User: The target is the type II toxin-antitoxin system HicB family antitoxin.

Target sequence: MDVRYTVILEPDAGAFNVIVPALPEVATFGKTPEEALAMAREAIQAVLEDRTAHGEEIPPSDVGTARIETVAISLPAA

Starting antibody Fv, numbered sequentially along each chain: VH: QVKLQQSGAEFVKAGASVKLSCKTSGYSFTFQQIHWVKQSPGQGLEWIGEIFEAVDFINYNQKFKGKATLTVDKSSSTAYMHLNSLTSEDSAVYYCTSLFAGRMSWGQGTTVTVSS VL: DIELTQSPLSLPVSLGDQASISCTSSQSLQRIGRDNLFHWYLQKPGQSPKLLIYTVSRRASGVPDRFSGSGSGTDFTLKISRVEAADLGIYFCSQLLFRSLTFGGGTKLEIK

Modelled complex:
Amino acid sequence: MDVRYTVILEPDAGAFNVIVPALPEVATFGKTPEEALAMAREAIQAVLEDRTAHGEEIPPSDVGTARIETVAISLPAA
Amino acid sequence: QVKLQQSGAEFVKAGASVKLSCKTSGYSFTFQQIHWVKQSPGQGLEWIGEIFEAVDFINYNQKFKGKATLTVDKSSSTAYMHLNSLTSEDSAVYYCTSLFAGRMSWGQGTTVTVSS
Amino acid sequence: DIELTQSPLSLPVSLGDQASISCTSSQSLQRIGRDNLFHWYLQKPGQSPKLLIYTVSRRASGVPDRFSGSGSGTDFTLKISRVEAADLGIYFCSQLLFRSLTFGGGTKLEIK
């Protein structure tokens, strides 16, 4: 079964913390964005296995049901 | 389920050093974030530092920099904490913990008793 | 540094009472998403701390449903609906915000 989850990388003290809104118990990090994503994959797998072992809910994928966009805004000069 | 087995009690003289061990099992050592915690009699829990093998990361509570040194031996799935220049203030129970899947698992603790 | 302040420091109860323990953070623990790495532990004499509640409100394996955790931001609460003898000991809150593990000072739950 394939599931997809949003991963947010938060820069902190020269590293990147991993935040997974669907899986709040994920608590890992990496020193680069690439390493942080690698750690996120491992931590998500571990959390899903742990939830399964305890009969807990596996959330549905949080991608593909909404569209995330960014817009550029130019603020007036002070 | 992650399990942590700590080394036995230490009875040492002031000025000596001690090296405590924490052997893990139940999941890959590389992906466990290992923390060390001090508990003095009648006091709360103090965080000493963290070692995370997968990302080659060590971080210390500023209070314990120079006192504690964290290392690992991944071939034996064991984390170590070296405490130097011991004083009576270092007498405490020392715990290792593993953060894994959002849960903290704790070792049984190692009592260090420092005599003057 | 984040400081966690527990109250009360001592909570005398009769068996069967409801108990409520508070933990207040010096700064918000709220993050994108909905949860904090905020945990509750019980430590009985001569034992290591044992996980009761993780991520604010999730009970650890084997923890009875008379234990509940709640809160967000800076204010967190542990409730015990009916205290039993096995619940006596020292309760600690903790947070793990981005590689900094902090503990509350503890609340001793004891018989009146």

All structures and binding changes here are a model's predictions, not measurements.

What happens with heavy Gly102→Asp and light Tyr54→Arg?

Expert: Predicted affinity decreases sharply. Heavy Gly102 originally makes a backbone-to-backbone hydrogen bond with target Glu25, while light Tyr54 grazes target Glu25 and Glu56. The candidate cannot be placed reliably on the target, so its contacts are unknown. Aspartate may be repelled by this acidic patch, but either replacement could be responsible. The starting design remains the template.

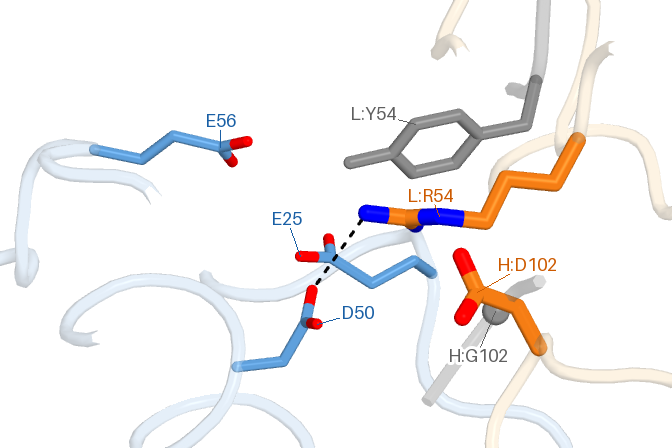
Heavy Gly102→Asp and light Tyr54→Arg, with old side chains gray, new ones orange, and target Glu25, Asp50 and Glu56 blue. Each close-up shows one of several predicted models, with close polar atoms joined by dashes; the text goes by what most predictions agree on, which may be fewer bonds.

User: How about light Arg31→His with light Ser61→Pro?

Expert: This candidate scores above the template and replaces it. Light 31 gives up a salt bridge to target Glu10, which histidine only brushes. Light 61 trades a hydrogen bond to target His54 for packing against it, a contact suited to proline's ring. Light Asn36 also gains hydrogen bonds to the target backbone at Pro24 and Val26, and light Tyr54 settles against target Glu25. Neither replacement can be credited alone.

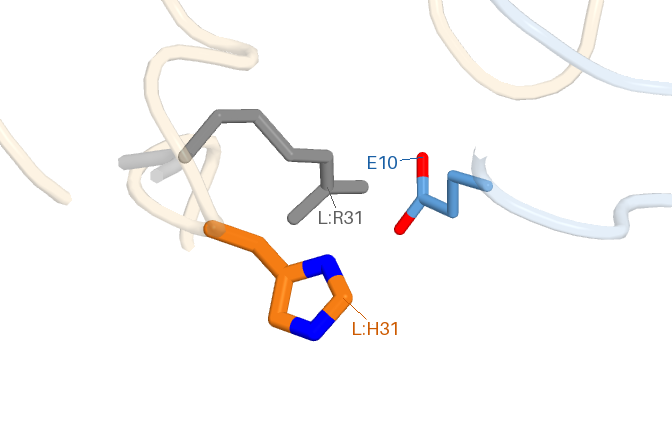
Light Arg31→His beside target Glu10.

User: And heavy Phe100→Tyr with light Tyr54→Asn?

Expert: Predicted affinity increases, and both replacements enter the template. Heavy Tyr100 keeps the ring contact with target Ala46 and adds a hydrogen bond to target Glu42, while the smaller light Asn54 largely withdraws from target Glu25. Heavy Ala101 gains contact with target Ala46, and heavy Arg103 adds packing against target Asp50 and a salt bridge to target Glu56. These gains may outweigh hydrogen bonds lost at heavy Tyr27, heavy Gly102 and light Asn36.

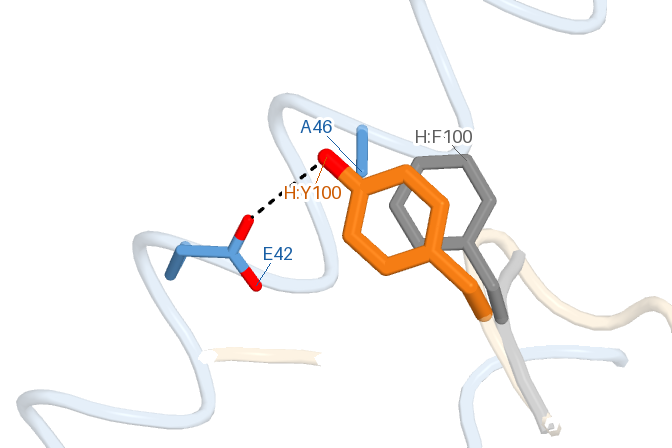
Heavy Phe100→Tyr with target Glu42 and Ala46.

User: What do light Asn36→Asp and light Pro61→Ser do?

Expert: The pair is predicted to be damaging, so the template stays. Light 36 still rests against target Pro24, and light 61 against target His54. The contacts do not explain the decline.

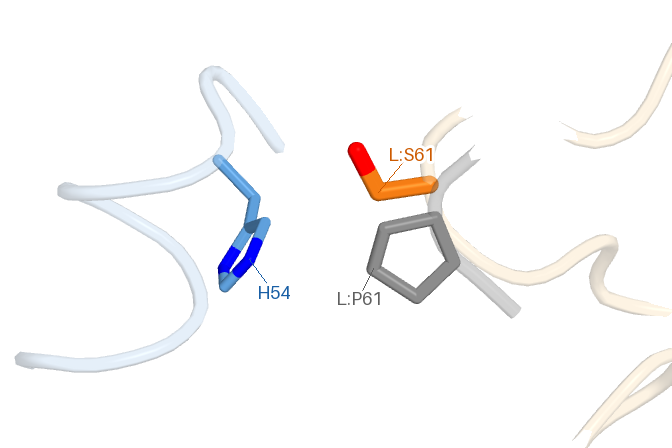
Light Pro61→Ser beside target His54.

User: What about light Ile32→Leu?

Expert: It is predicted to be tolerated, with essentially no change, and is not adopted. Isoleucine touches target Ile8 and Ile19, whereas the differently branched leucine keeps only Ile19. Light Asn36 regains its hydrogen bond to the backbone of target Pro24, which may compensate.

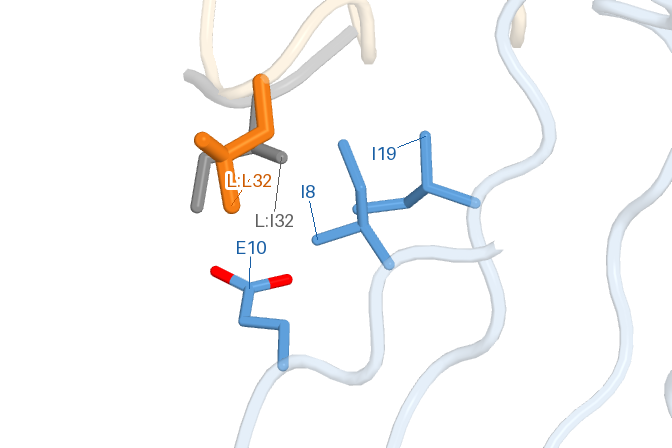
Light Ile32→Leu with target Ile8, Glu10 and Ile19.

User: How do heavy Val55→His and light Pro61→Asn fare?

Expert: They score far below the template and are dropped. Heavy His55 keeps valine's contacts with target Phe29, Lys31, Glu35 and Met39 and adds a hydrogen bond to the Phe29 backbone. Light Asn61 stays against target His54 and hydrogen-bonds to it. However, heavy Asp56 loses its backbone hydrogen bond to target Lys31, and light Arg99 its bond to target Asn17. The new polar contacts may come at the expense of the surrounding fit.

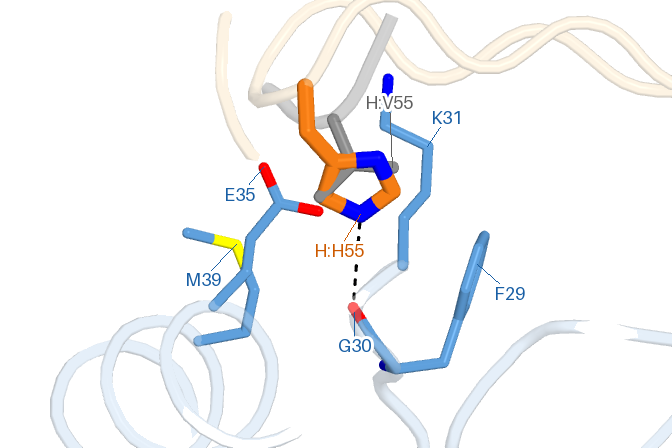
Heavy Val55→His among target Phe29, Gly30, Lys31, Glu35 and Met39.

User: And heavy Ala54→Met with light Pro61→Leu?

Expert: Predicted affinity decreases, leaving the template unchanged. Heavy 54 still meets target Met39, and light 61 still meets target His54. The larger hydrophobic side chains find no new partners, and the contacts give no clear reason for the loss.

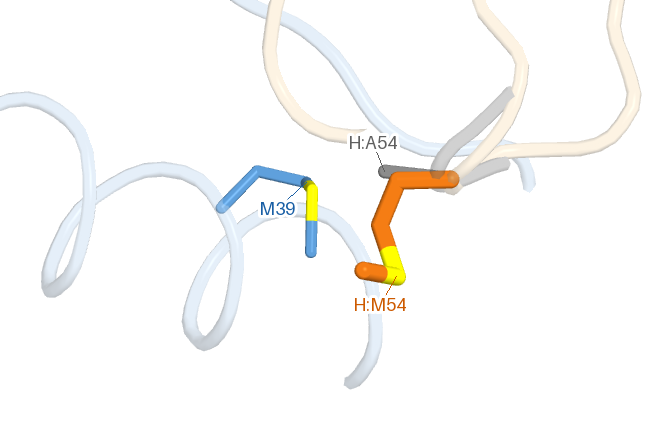
Heavy Ala54→Met beside target Met39.

User: What comes of heavy Ala101→Val with light Ile32→Leu?

Expert: The candidate scores below the template and is set aside. Valine adds target Val47 to alanine's partners, Ala46 and Asp50. Heavy Gly102 regains its backbone bond to target Glu25, but heavy Arg103 loses packing against target Asp50. Light 32 exchanges target Ile8 for Glu10 while keeping Ile19. Since the leucine alone is tolerated, valine is the likelier cause.

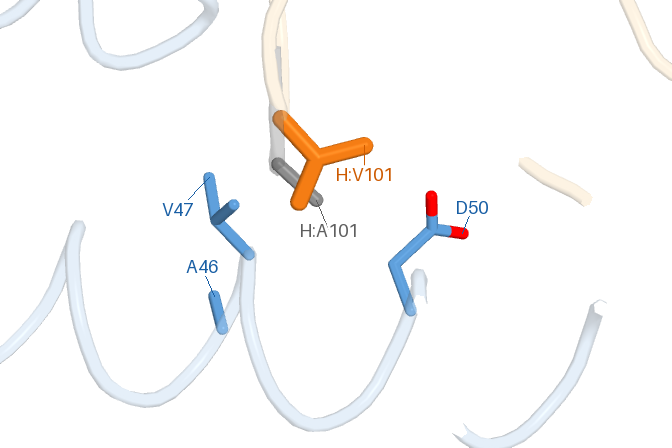
Heavy Ala101→Val with target Ala46, Val47 and Asp50.

User: What does heavy Val55→Gly do?

Expert: It is predicted to be damaging, so valine stays. Without a side chain, this position loses its packing against target Phe29, Glu35 and Met39, and its backbone hydrogen bond to target Lys31 goes too. Heavy Asp56 gains a salt bridge to that lysine, but heavy Phe57 loses contact with it. Valine probably both fills space and steadies the loop.

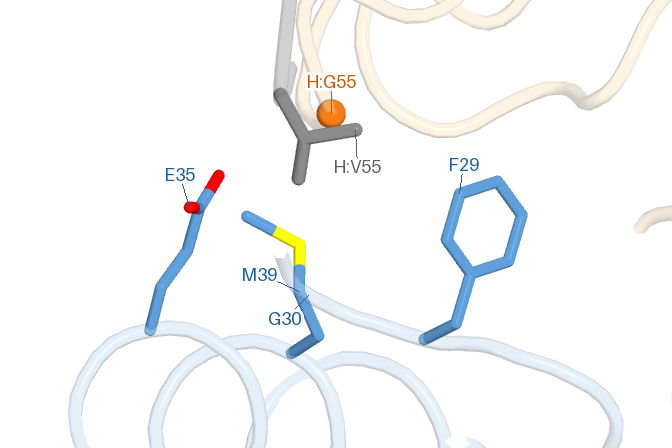
Heavy Val55→Gly with target Phe29, Gly30, Glu35 and Met39.

User: How about heavy Glu50→Met?

Expert: This replacement is predicted to be advantageous and joins the template. Glutamate hardly reaches target Phe29, whereas methionine lies against it. A flexible, nonpolar side chain probably suits that aromatic ring better than a carboxylate, which is costly to shield from water. Heavy Phe52 also gains contact with target Met39, and light Phe98 moves from target Asp12 to Asn17 and Ala27.

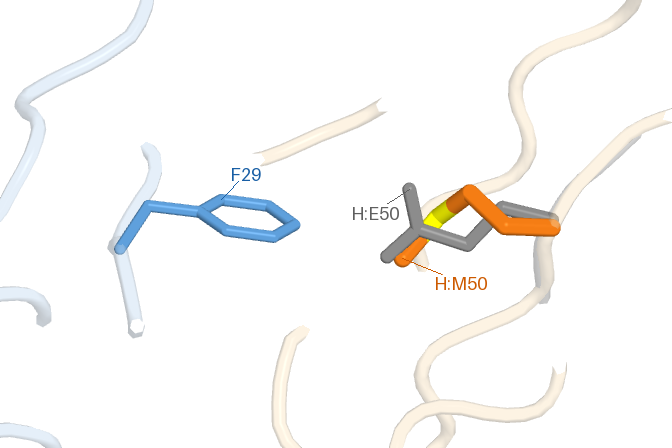
Heavy Glu50→Met beside target Phe29.

User: And heavy Phe31→Leu with heavy Gly102→Pro?

Expert: Predicted affinity decreases, and neither is kept. Leucine retains phenylalanine's partners, target Met39 and Glu42. Proline presses against target Glu25, Val47 and Asp50, where glycine only skims the first two. Meanwhile heavy Ala101 loses target Asp50, and light Phe98 loses target Ala27. Proline's rigidity may distort the loop, though removing the aromatic ring could also matter.

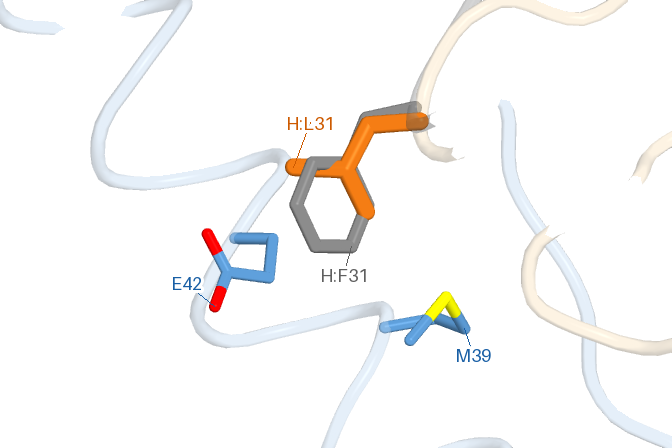
Heavy Phe31→Leu with target Met39 and Glu42.

User: What about heavy Tyr100→Arg with light Arg99→Tyr?

Expert: This pair scores below the template, which stands. Heavy Arg100 keeps contact with target Ala46 and adds a salt bridge to target Glu49. Light Tyr99 preserves hydrogen bonds to target Asn17 and the Asp12 backbone and packs more broadly, but cannot form arginine's salt bridge to Asp12. Light Leu37 also loses target Ala27. These losses may outweigh the gains, which include heavy Tyr27 engaging target Glu42.

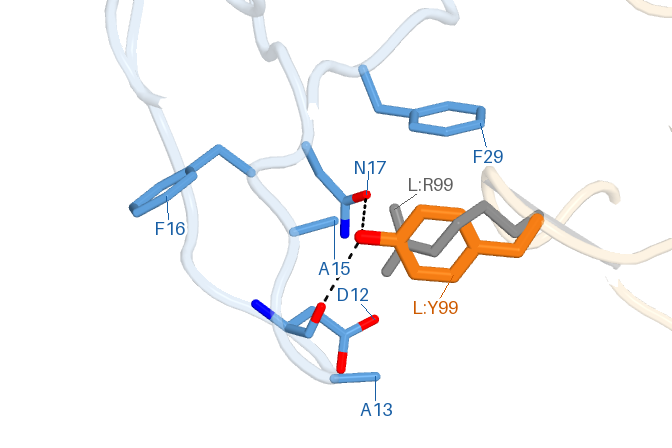
Light Arg99→Tyr among target Asp12, Ala15, Asn17 and Phe29.

User: How do heavy Ala101→Leu and heavy Arg103→Tyr fare?

Expert: They are predicted to be severely damaging and are discarded. Leucine reaches target Val47 as well as Ala46 and Asp50, while heavy Tyr100 loses its contact with Ala46. At heavy 103, the salt bridge to target Asp50 becomes a hydrogen bond. Crowding against the helix and lost charge pairing are both plausible causes.

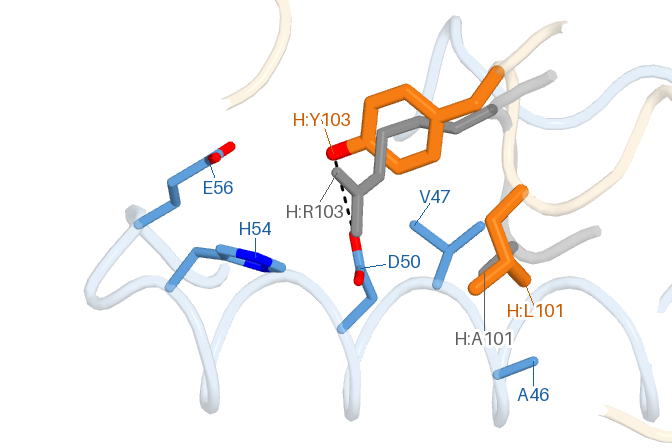
Heavy Ala101→Leu and Arg103→Tyr with target Ala46, Val47, Asp50, His54 and Glu56.

User: What happens with light Ile32→Tyr and light Arg34→Tyr?

Expert: Predicted affinity is about the same, and the template is retained. Light Tyr32 keeps target Glu10 but loses Ile8 and Ile19. Light Tyr34 has no stable partner, whereas arginine forms salt bridges with target Glu10 and Asp12. These contacts may contribute little overall, as often happens with salt bridges exposed to water.

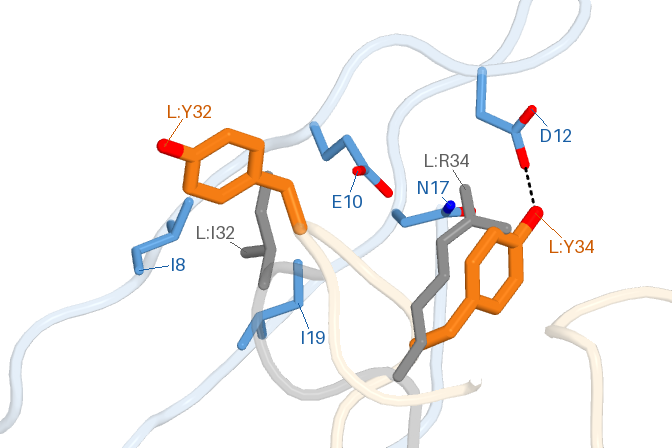
Light Ile32→Tyr and Arg34→Tyr with target Ile8, Glu10, Asp12, Asn17 and Ile19.

User: And heavy Phe57→Leu with heavy Gly102→Phe?

Expert: The candidate scores far below the template and is not carried forward. Heavy 57 still contacts target Phe29 and Lys31. The new ring at heavy 102 lies against target Glu25, Val47 and Asp50, where glycine makes little contact. Light Ile32 loses target Ile8 and light Leu37 loses target Ala27, so the bulk may wedge the light chain away, although the replacements' effects cannot be separated.

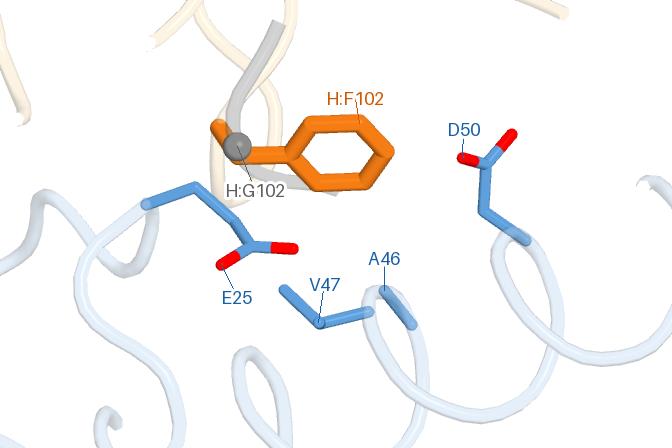
Heavy Gly102→Phe among target Glu25, Ala46, Val47 and Asp50.

User: What about heavy Gln33→Met with heavy Phe52→Ile?

Expert: Predicted affinity decreases, so the template holds. Methionine touches target Thr28 and Phe29 but lacks the amide with which glutamine hydrogen-bonds to the backbone of target Ala27. Isoleucine keeps target Phe29 but loses Met39, and heavy Val55 loses target Glu35. Either the missing bond or the reduced packing could account for it.

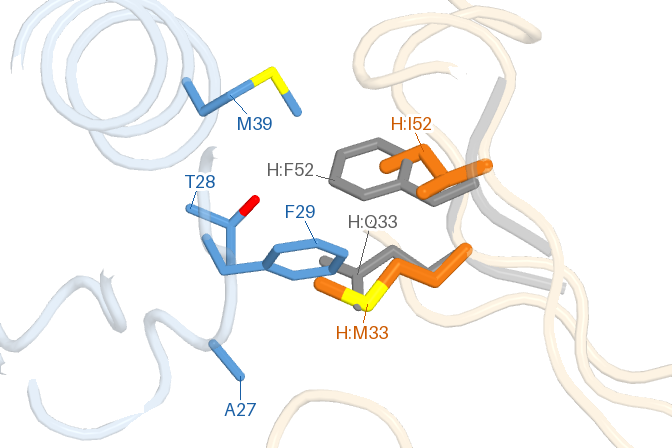
Heavy Gln33→Met and Phe52→Ile with target Ala27, Thr28, Phe29 and Met39.

User: What does heavy Ala101→Val do alone?

Expert: It is predicted to be damaging, and alanine stays. Valine again adds target Val47 to Ala46 and Asp50, but heavy Tyr100 loses target Ala46 and heavy Phe52 loses target Met39. Consistent with the earlier valine and leucine candidates, extra bulk here seems to displace other contacts.

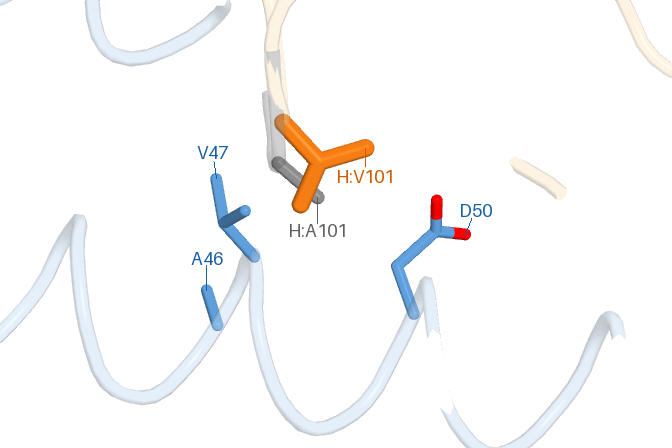
Heavy Ala101→Val beside target Ala46, Val47 and Asp50.

User: Which design is best overall, and what does this target want?

Expert: The best carries heavy Glu50→Met and Phe100→Tyr, with light Arg31→His, Tyr54→Asn and Ser61→Pro. It scores far above the starting design, and its interface is confidently predicted.

Final sequence: VH: QVKLQQSGAEFVKAGASVKLSCKTSGYSFTFQQIHWVKQSPGQGLEWIGMIFEAVDFINYNQKFKGKATLTVDKSSSTAYMHLNSLTSEDSAVYYCTSLYAGRMSWGQGTTVTVSS VL: DIELTQSPLSLPVSLGDQASISCTSSQSLQHIGRDNLFHWYLQKPGQSPKLLINTVSRRAPGVPDRFSGSGSGTDFTLKISRVEAADLGIYFCSQLLFRSLTFGGGTKLEIK

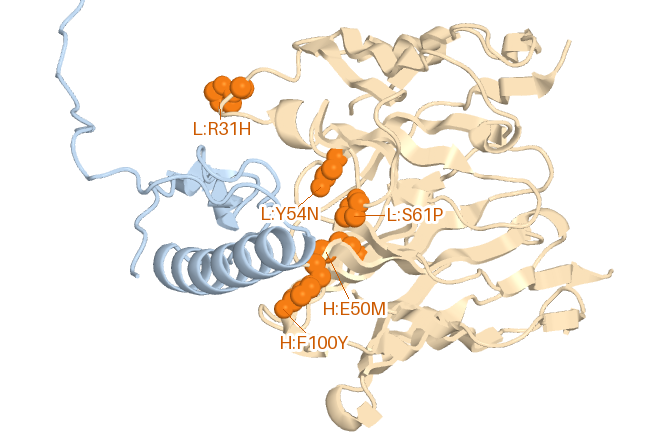
The whole final complex, with the target pale blue, the binder pale orange and side chains that differ from the start as orange spheres.

The predictions favor nonpolar cover over target Phe29 and Met39, supplied by heavy Phe31, Met50, Phe52, Ala54, Val55 and Phe57. Single replacements support methionine over glutamate at heavy 50 and valine over glycine at heavy 55. Along the target helix bearing Ala46 and Asp50, they favor a small alanine at heavy 101.

Paired replacements give less certain support to an aromatic tyrosine at heavy 100, glycine at heavy 102 and proline at light 61 against target His54. The same holds for the amide of heavy Gln33 at the backbone of target Ala27, and for positive charges at heavy 103 and light 99, facing target Asp50 and Asp12 respectively. Light Arg58 pairs with target Glu25 and Glu56 but is untested, while light 32 and 34 appear permissive.

The predictions argue against enlarging heavy 101 or 102, placing a carboxylate at heavy 50, or accepting new contacts that displace established ones.